# Fitting a nanobody to a peptidase M15A domain

The target is a peptidase M15A C-terminal domain-containing protein: MTNLTAHFTLEELTASDTARRRGIDNTPSAAVTANLRRTAEMLERVRDVLGGRPVRITSGYRAAALNRAVGGVPSSAHLSGLAADFVCPKIGTPLDICRAIRASPIEFDQLIQEGTWVHIGLAPIGAKPRRQVLTASFGSTSTTYSEGI

The starting binder is a nanobody: QVQLVESGGGLVQAGGSLRLSCAASGNTSDMKVYGWYRQTPGSQRELVATIFEDPGGSAGNTNYVDSVKGRFTISGDNAKNTVYLQMSSLKPEDTAVYYCNLLGFNKKYRDPERYWGQGTQVTVSS

Backbone model:
């Protein structure tokens, strides 16, 4: 067990049920681990914005094979350890959580209301954060994304 | 894999009640978020309610969108792997197909995919 920050571990930001079941190696590199520490530091600020309520990670780093297996896009920030998916049930719905984060000074690159979870991403060091905010919409056969929440 | 089956939909008069059920089968995680969504023709699926279940906790945390607060109650029965939506004081605008949704995870395992049921029709006549 490796604590990246007070409330977030390397293990919870790299754990994957899909990786385990399919025998995919989801071990992060040193560079990805450094990115995950930055992500964990942002998640600490998220936790503070959410009143110190438990932030439950549902996905963090995804190796390329894992990202393909779960249908992630090739440009996903999860591939470099710069994104996390989470829930915070004590606070409310993903919409409630996204509103709180958007209203805060947190310097996210991307914030997505994913229906039953929230996706938050960082820009790489040296890149300007976009503060992009998206909402997932669910049709019969496809998921689409629109700007705003 | 995980499968979700909704039931309990039907035709009801305004002011009436219905109870929807969502039975989950397959290997589910020990931490779960169930959601009920609804969809009218030409629209996207809209979140209605969620319940978070944690194996070490008491009754799950529930959350509702404003349009159903005080009228709808989501609840779970872990022994049956079943989640319910009790709908009361139904209005014609509650007419929709209702879908169950599951996100499962735990400390050592994450499942990044959503699981959906087939939907159950609720029709509220005036």
């Amino acid at each position: 067990m490796t604590n990246l920050t007070a409330h977030f571990t390397l293990e919870e930001l790299t754990a994957s049920d899909t990786a385990r079941r399919r025998g995919i190696d989801n071990t992060p590199s040193a560079a990805v681990t450094a990115n995950l520490r930055r992500t964990a530091e942002m998640l600490e600020r998220v936790r503070d914005v959410l009143g110190g309520r438990p932030v439950r990670i549902t996905s963090g780093y995804r190796a390329a094979a894992l990202n393909r297996a779960v249908g992630g896009v090739p440009s996903s920030a999860h591939l470099s350890g710069l994104a996390a998916d989470f829930v915070c049930p004590k606070i409310g719905t993903p919409l409630d959580i996204c509103r709180a984060i958007r209203a805060s000074p947190i310097e996210f690159d991307q914030l997505i209301q994913e229906g039953t979870w929230v996706h938050i991403g960082l820009a790489p060091i040296g890149a300007k954060p976009r503060r992009q905010v998206l909402t997932a919409s669910f049709g019969s056969t496809s998921t689409t994304y629109s700007e705003g929440i | 894999q995980v499968q979700l089956v909704e039931s309990g939909g039907g035709l009801v008069q305004a002011g009436g009640s219905l109870r929807l059920s969502c039975a989950a089968s397959g290997n589910t995680s020990d931490m779960k978020v169930y959601g009920w969504y609804r969809q009218t023709p030409g629209s996207q699926r809209e979140l209605v309610a969620t319940i978070f279940e944690d194996p070490g906790g008491s009754a799950g945390n529930t959350n509702y969108v404003d349009s159903v607060k005080g009228r709808f109650t989501i609840s779970g029965d872990n022994a049956k792997n079943t989640v319910y939506l009790q709908m009361s004081s139904l209005k014609p605008e509650d007419t929709a197909v209702y879908y169950c949704n599951l996100l499962g995870f735990n400390k050592k395992y994450r499942d990044p995919e959503r699981y959906w049921g087939q939907g159950t029709q609720v029709t509220v006549s005036s």

Numbering runs sequentially along each chain and follows no antibody scheme. All structures and binding effects described here come from computation rather than measurement.

## The site

The nanobody's framework supplies much of the starting interface. Its Tyr37, Arg45 and Trp116 gather around target Phe138, while its Leu47, Asn61 and Asn63 meet the target loop from Pro89 to Thr93. In the second complementarity-determining region (CDR2), Phe52 rests on target Pro89 and Asp54 forms a salt bridge with target Arg56. CDR3 reaches target Thr58, Glu114 and Trp117, among others.

Each variant is made from, and compared with, the best design so far, called the parent. Mutations always refer to the binder.

## CDR3 around target Thr58 and Trp117

The first variant combines L103S, Y109K and R114H. In the parent, Leu103 lies against target Trp117, and Tyr109 against target Asp17 and Arg20. Binder Arg114 forms a salt bridge with target Glu114, hydrogen-bonds to its backbone, and touches target Trp117 and Phe138. Predicted recognition is far poorer than in the parent. No reliable pose emerges, so the loss cannot be traced to a contact.

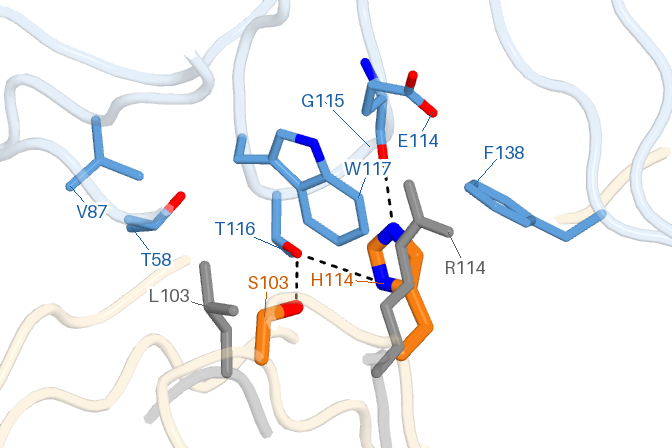
R114H and L103S are shown with old side chains in gray, new ones in orange, and target residues including Glu114 and Trp117 in blue. These views use one predicted model apiece and draw its polar contacts as dashes; the discussion ignores those that don't recur across predictions.

Next come V33Y, F105H and K107R. Val33, in CDR1, grazes target Val87 and Thr116, Phe105 rests on target Thr58, and Lys107 has no lasting contact. The prediction is that binding is sharply down. The pose is uncertain, though added bulk at 33 or polarity at 105 could disturb the packing.

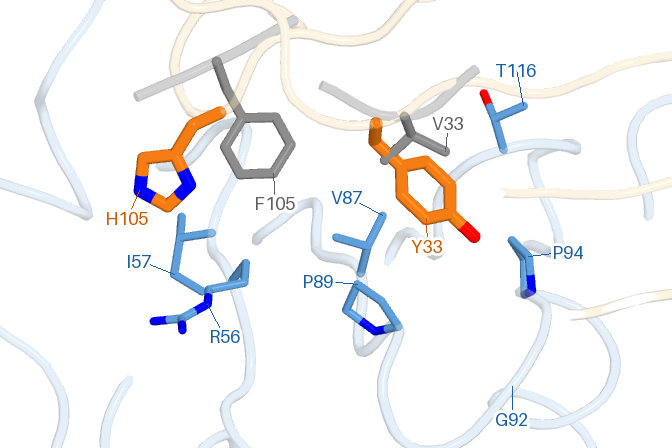
V33Y and F105H appear with target Arg56, Val87 and Thr116.

F105L and R114K preserve hydrophobicity at target Thr58 and positive charge at target Glu114, respectively. With this pair, the binder is predicted to bind less tightly. The complex cannot be placed confidently, suggesting that chemical class alone does not preserve the fit.

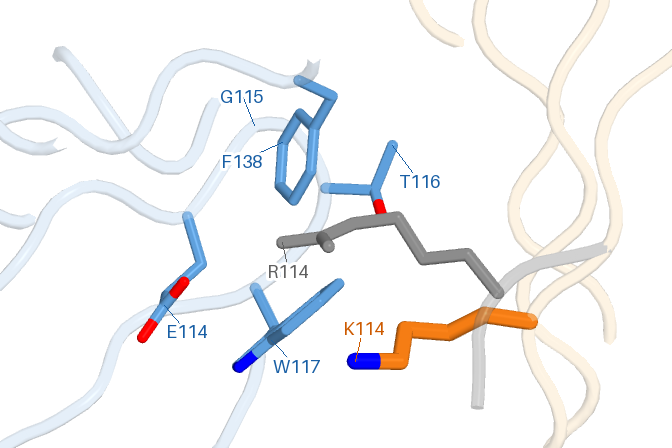
R114K is shown beside target Glu114, Trp117 and Phe138.

R114Q alone replaces the partner of target Glu114 with a shorter, neutral amide. This form is computed to perform far worse than the parent, again without a dependable pose. The starting design, which remains the parent, seems to rely on this arginine's charge, reach or packing.

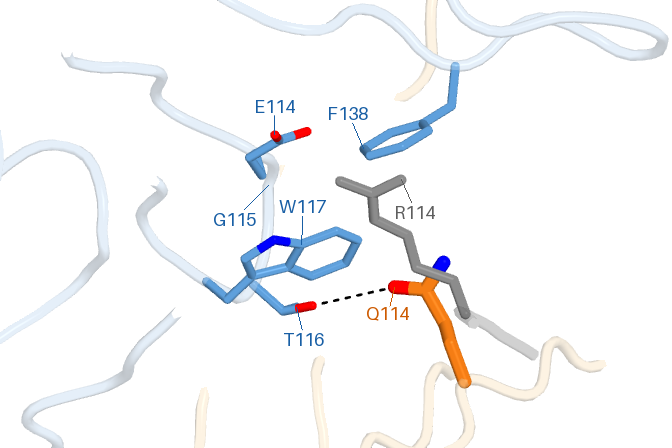
R114Q is shown with target Glu114, Trp117 and Phe138.

## The middle of CDR3 and neighboring contacts

Y109F, R110D and P112K arrive together. Tyr109 touches target Asp17 and Arg20, Arg110 lies along target Ile57 and Thr58 and hydrogen-bonds to the former's backbone, and Pro112 has no regular partner. The combination produces tighter predicted binding and becomes the parent.

The pose shifts: Asp110 meets target Gly71, while Phe109 and Lys112 make no persistent contact. Binder Phe52 gains packing against target Arg56, and Asn61 a hydrogen bond to target Lys90, although Lys108 approaches the similarly charged target Arg62. The benefit may lie in this reseating, but no single mutation can be credited.

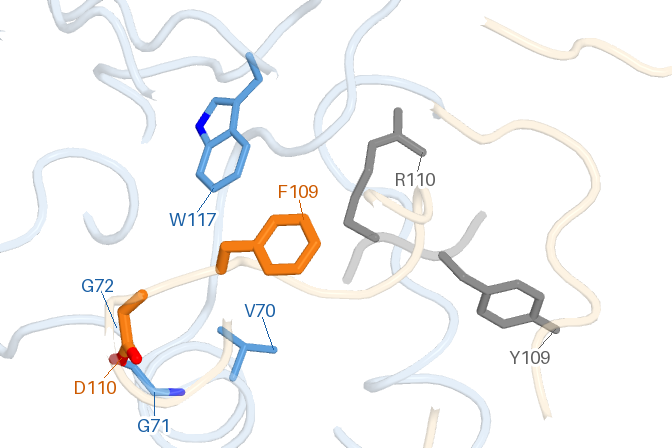
R110D and Y109F appear with target Val70, Gly71 and Trp117, the old binder overlaid on the new pose.

F52W, F105P and R114V alter Phe52, on target Arg56 and Pro89; Phe105, now along the target strand from Arg56 to Thr58; and Arg114, still paired with target Glu114. Their modelled effect is to weaken binding greatly. No trustworthy pose results, though proline both removes an aromatic ring and restricts the backbone, either of which might be costly.

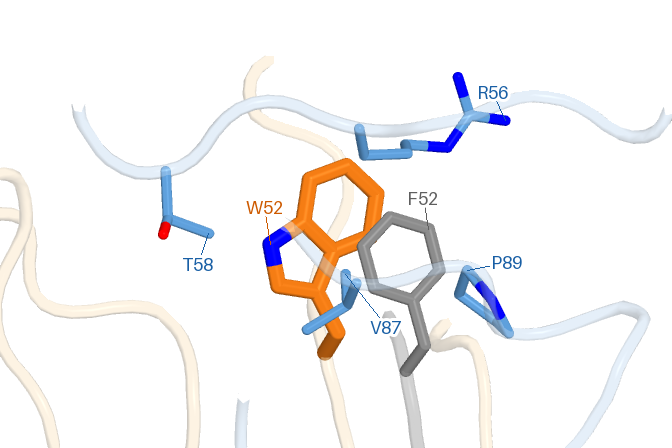
F52W is shown near target Arg56, Val87 and Pro89.

Another variant carries K108R, D111H and R114W. Lys108 touches target Arg62 and Val70 and forms a salt bridge with target Asp85, Asp111 contacts target Thr143, and Arg114 meets target Glu114, Trp117 and Phe138. Computed recognition is much poorer than in the parent. Larger side chains may crowd the loop, but there is no firm pose to confirm this.

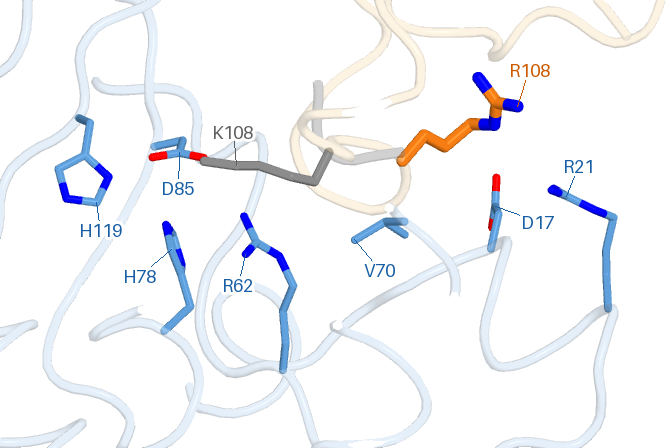
K108R is overlaid on the earlier pose, near target Arg62, Val70 and Asp85.

G35Y, L103V and K108L change a CDR1 glycine that brushes target Thr116, the leucine on target Thr58 and Trp117, and the lysine paired with target Asp85. Here predicted binding is steeply down, and the pose is unresolved. A tyrosine may not fit where glycine sat, although the other mutations could equally be responsible.

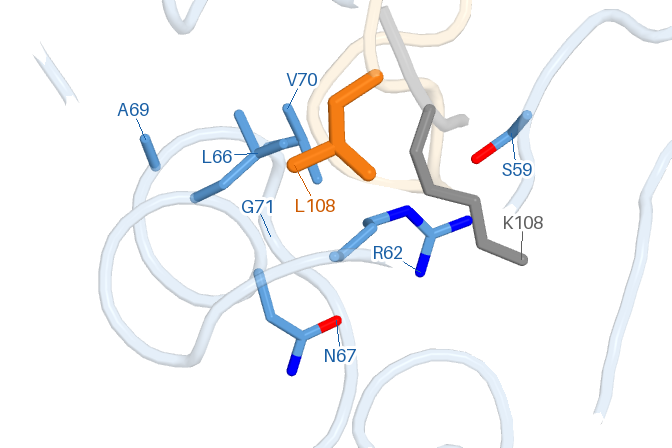
K108L is overlaid on the earlier pose, near target Arg62 and Val70.

D111P replaces the aspartate touching target Thr143. With it, the binder is expected to bind about as tightly, so the parent stays. Pro111 makes no sustained contact, which suggests that the lost one contributes little.

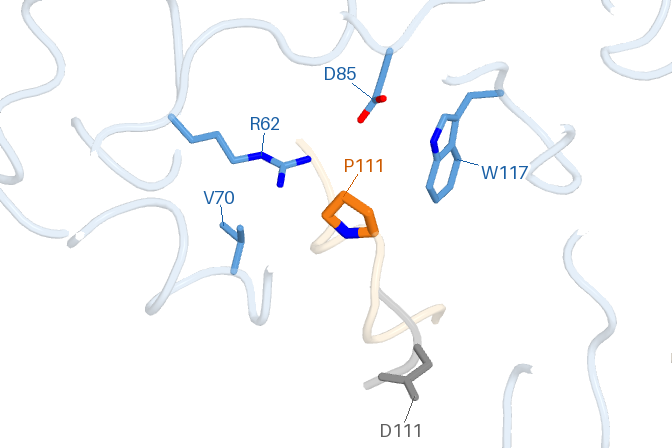
D111P appears with target Arg62, Asp85 and Trp117, the old binder overlaid on the new pose.

K108R and D110H alter the lysine beside target Arg62 and Asp85 and the aspartate on target Gly71. This form is predicted to perform worse than the parent. In a shifted pose, Arg108 only skims target Ala15 and Ser16, and His110 is disengaged. Lys112 gains contact with target Trp117, but Val33 leaves target Val87, and Asn61 and Asn101 lose hydrogen bonds to target Lys90 and Thr116. The cost seems to spread well beyond the mutated positions.

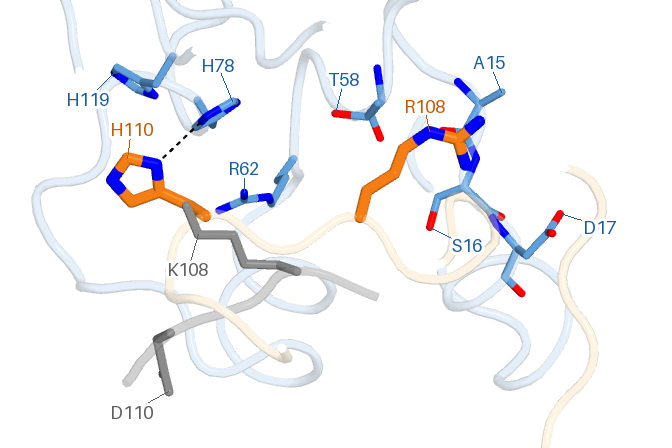
D110H and K108R appear with target Ala15, Ser16 and Arg62, the old binder overlaid on the new pose.

D111K and R114Q reverse the binder's charge beside target Thr143 and remove its charge opposite target Glu114. Together they produce far looser computed binding. With no credible pose, their contributions cannot be separated.

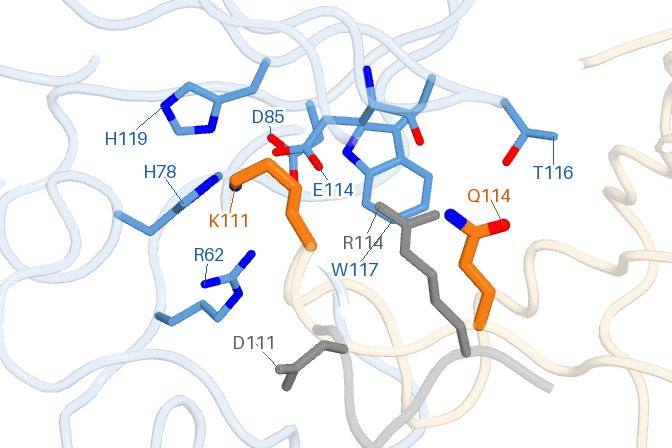
D111K and R114Q are overlaid on the earlier pose, with target Arg62, Glu114 and Trp117.

D110P and E113D replace the aspartate on target Gly71 and a glutamate without a steady partner. Their predicted effect is to weaken binding severely. Yet Pro110 still meets target Gly71, Asp113 grazes target Val70, and Lys108 is no longer close to the like charge of target Arg62. These contacts do not explain the loss.

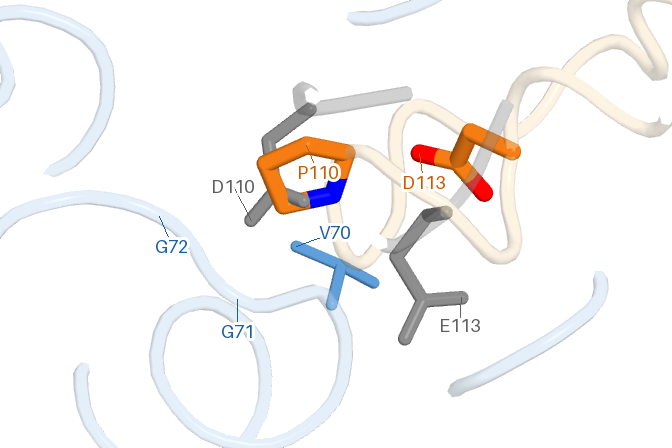
D110P and E113D are shown beside target Val70, Gly71 and Gly72.

## CDR2 and the central CDR3 residues

G57D changes a CDR2 glycine with no stable contact, while D111P again replaces the aspartate on target Thr143. Predicted recognition is improved, and both mutations are carried forward. Binder Asp57 forms a salt bridge with target Lys90, the backbone of binder Ala59 hydrogen-bonds to the same lysine, and Pro111 brushes target Thr143 and Tyr145. Because D111P alone is neutral in the same parent, the gain probably comes from G57D supplying a complementary charge.

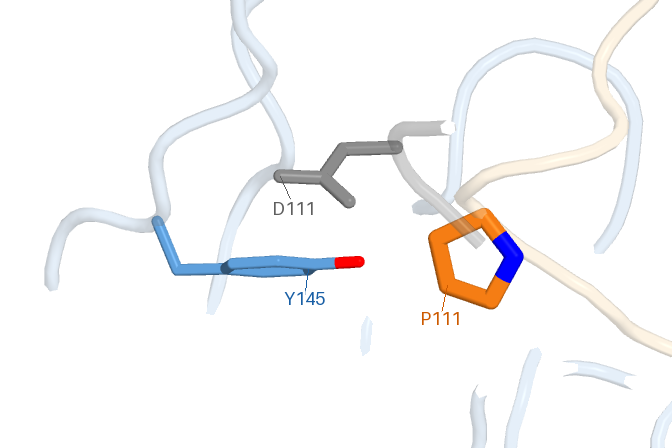
D111P appears with target Tyr145, the old binder overlaid on the new pose.

F105V and D110K follow. Phe105 now spans target Arg56, Ile57, Thr58 and Val87, and Asp110 touches target Val70. The computed call is that binding is down. Val105 retains only target Thr58, Lys110 skims target Val70 and Gly71, and Asn106 loses its backbone hydrogen bond to target Asp17. Although Phe52 picks up target Val87, valine probably covers these strands too sparsely; the charge reversal may also contribute.

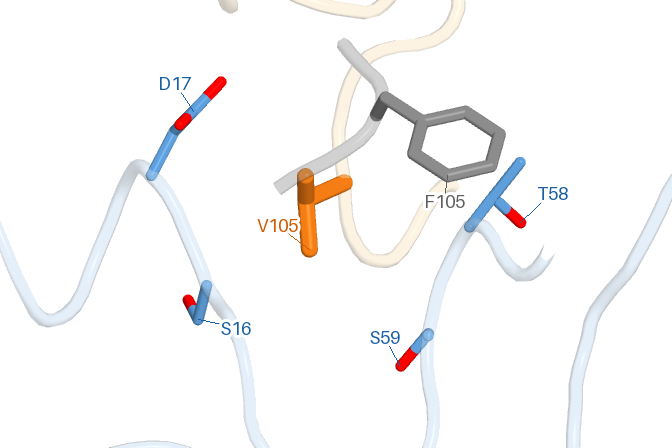
F105V appears with target Asp17 and Thr58, the old binder overlaid on the new pose.

N106G replaces the asparagine that rests on target Asp17 and bonds to it backbone to backbone. In the model, the binder appears to bind about as tightly, and the parent is retained. Gly106 has no lasting contact and Phe105 leaves target Val87, so these interactions seem dispensable here.

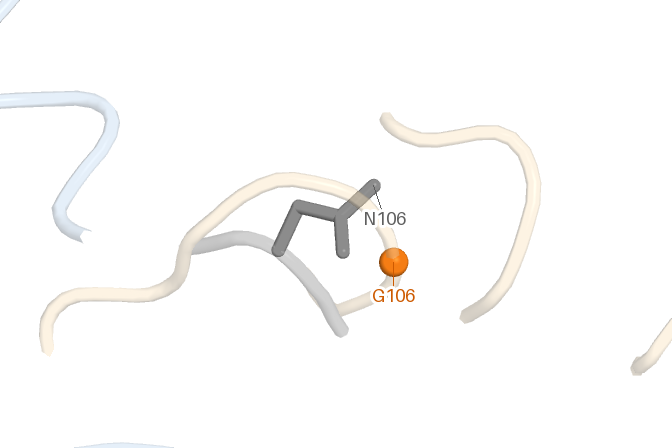
N106G appears with the old binder overlaid on the new pose and no target residue close enough to draw.

## Contacts at target Trp117 and Val87

R114Q is now made in the current parent, where Arg114 has a salt bridge to target Glu114, a hydrogen bond to its backbone, and packing against target Trp117 and Phe138. This form is predicted to perform better and becomes the parent.

Gln114 keeps only target Trp117. Binder Gln44 also loses a hydrogen bond to the backbone of target Phe138, and Leu103 leaves target Thr58, so the contacts do not account for the gain. The same mutation is strongly unfavorable in the starting design, as is its later pairing with D111K. Perhaps the added anchor at target Lys90 makes the arginine unnecessary.

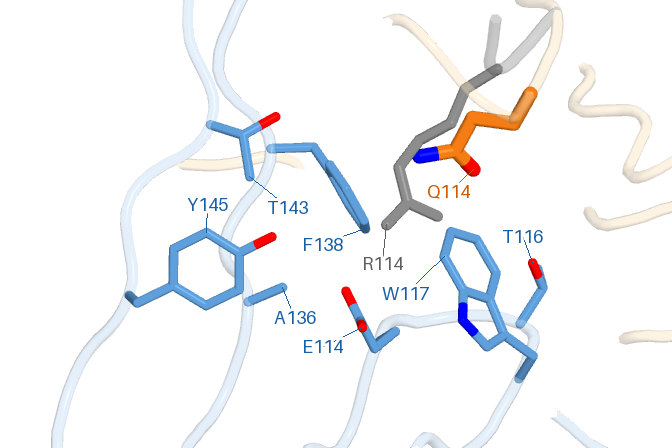
R114Q is shown with target Glu114, Trp117 and Phe138.

V33I enlarges the valine on target Val87, and D110N neutralizes an aspartate that grazes target Val70. The pair produces looser predicted binding. Ile33 still meets target Val87, while Asn110 has no steady contact. Either added bulk or lost charge could matter, but the contacts leave the cause unclear.

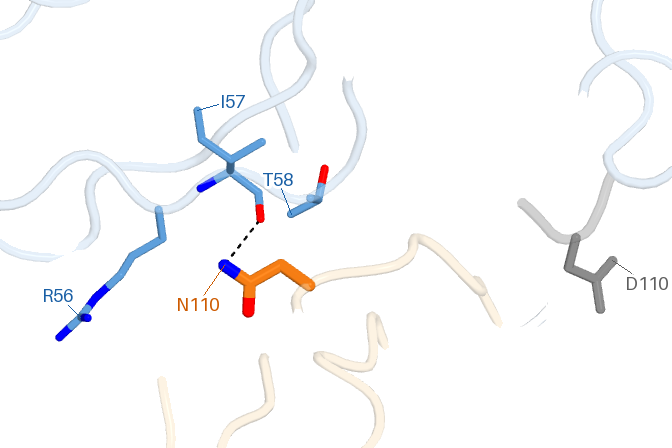
D110N appears with target Arg56, Ile57 and Thr58, the old binder overlaid on the new pose.

## The whole interface

The best design carries G57D, Y109F, R110D, D111P, P112K and R114Q. Its interface is confidently modelled, and its predicted binding is far better than that of the start.

Its sequence is: QVQLVESGGGLVQAGGSLRLSCAASGNTSDMKVYGWYRQTPGSQRELVATIFEDPGDSAGNTNYVDSVKGRFTISGDNAKNTVYLQMSSLKPEDTAVYYCNLLGFNKKFDPKEQYWGQGTQVTVSS

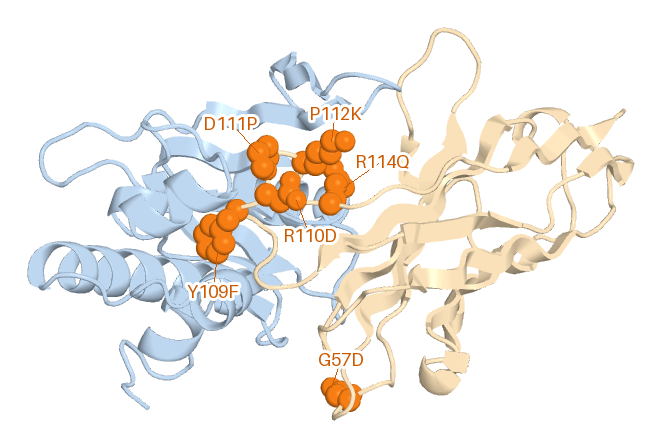
The final complex shows the target in pale blue, the binder in pale orange, and side chains that differ from the start as orange spheres.

The predictions favor a binder whose framework, never varied here, holds target Phe138 with aromatic Tyr37 and Trp116 and a backbone hydrogen bond from Arg45. In CDR2, they favor acidic residues at 54 and 57 opposite target Arg56 and Lys90, with Phe52 on target Pro89. Nonpolar packing completes the site: Val33 on target Val87, Leu103 on target Trp117, and the ring of Phe105 across target Arg56 to Thr58.

They disfavor enlarging binder positions 33, 35 or 52, shrinking Leu103, and replacing Phe105, Lys108 or Asp110, although all these warnings come from combined mutations. At binder position 114, the preferred side chain depends on its surroundings: arginine in the starting design, and glutamine once the other CDR2 and CDR3 mutations are in place.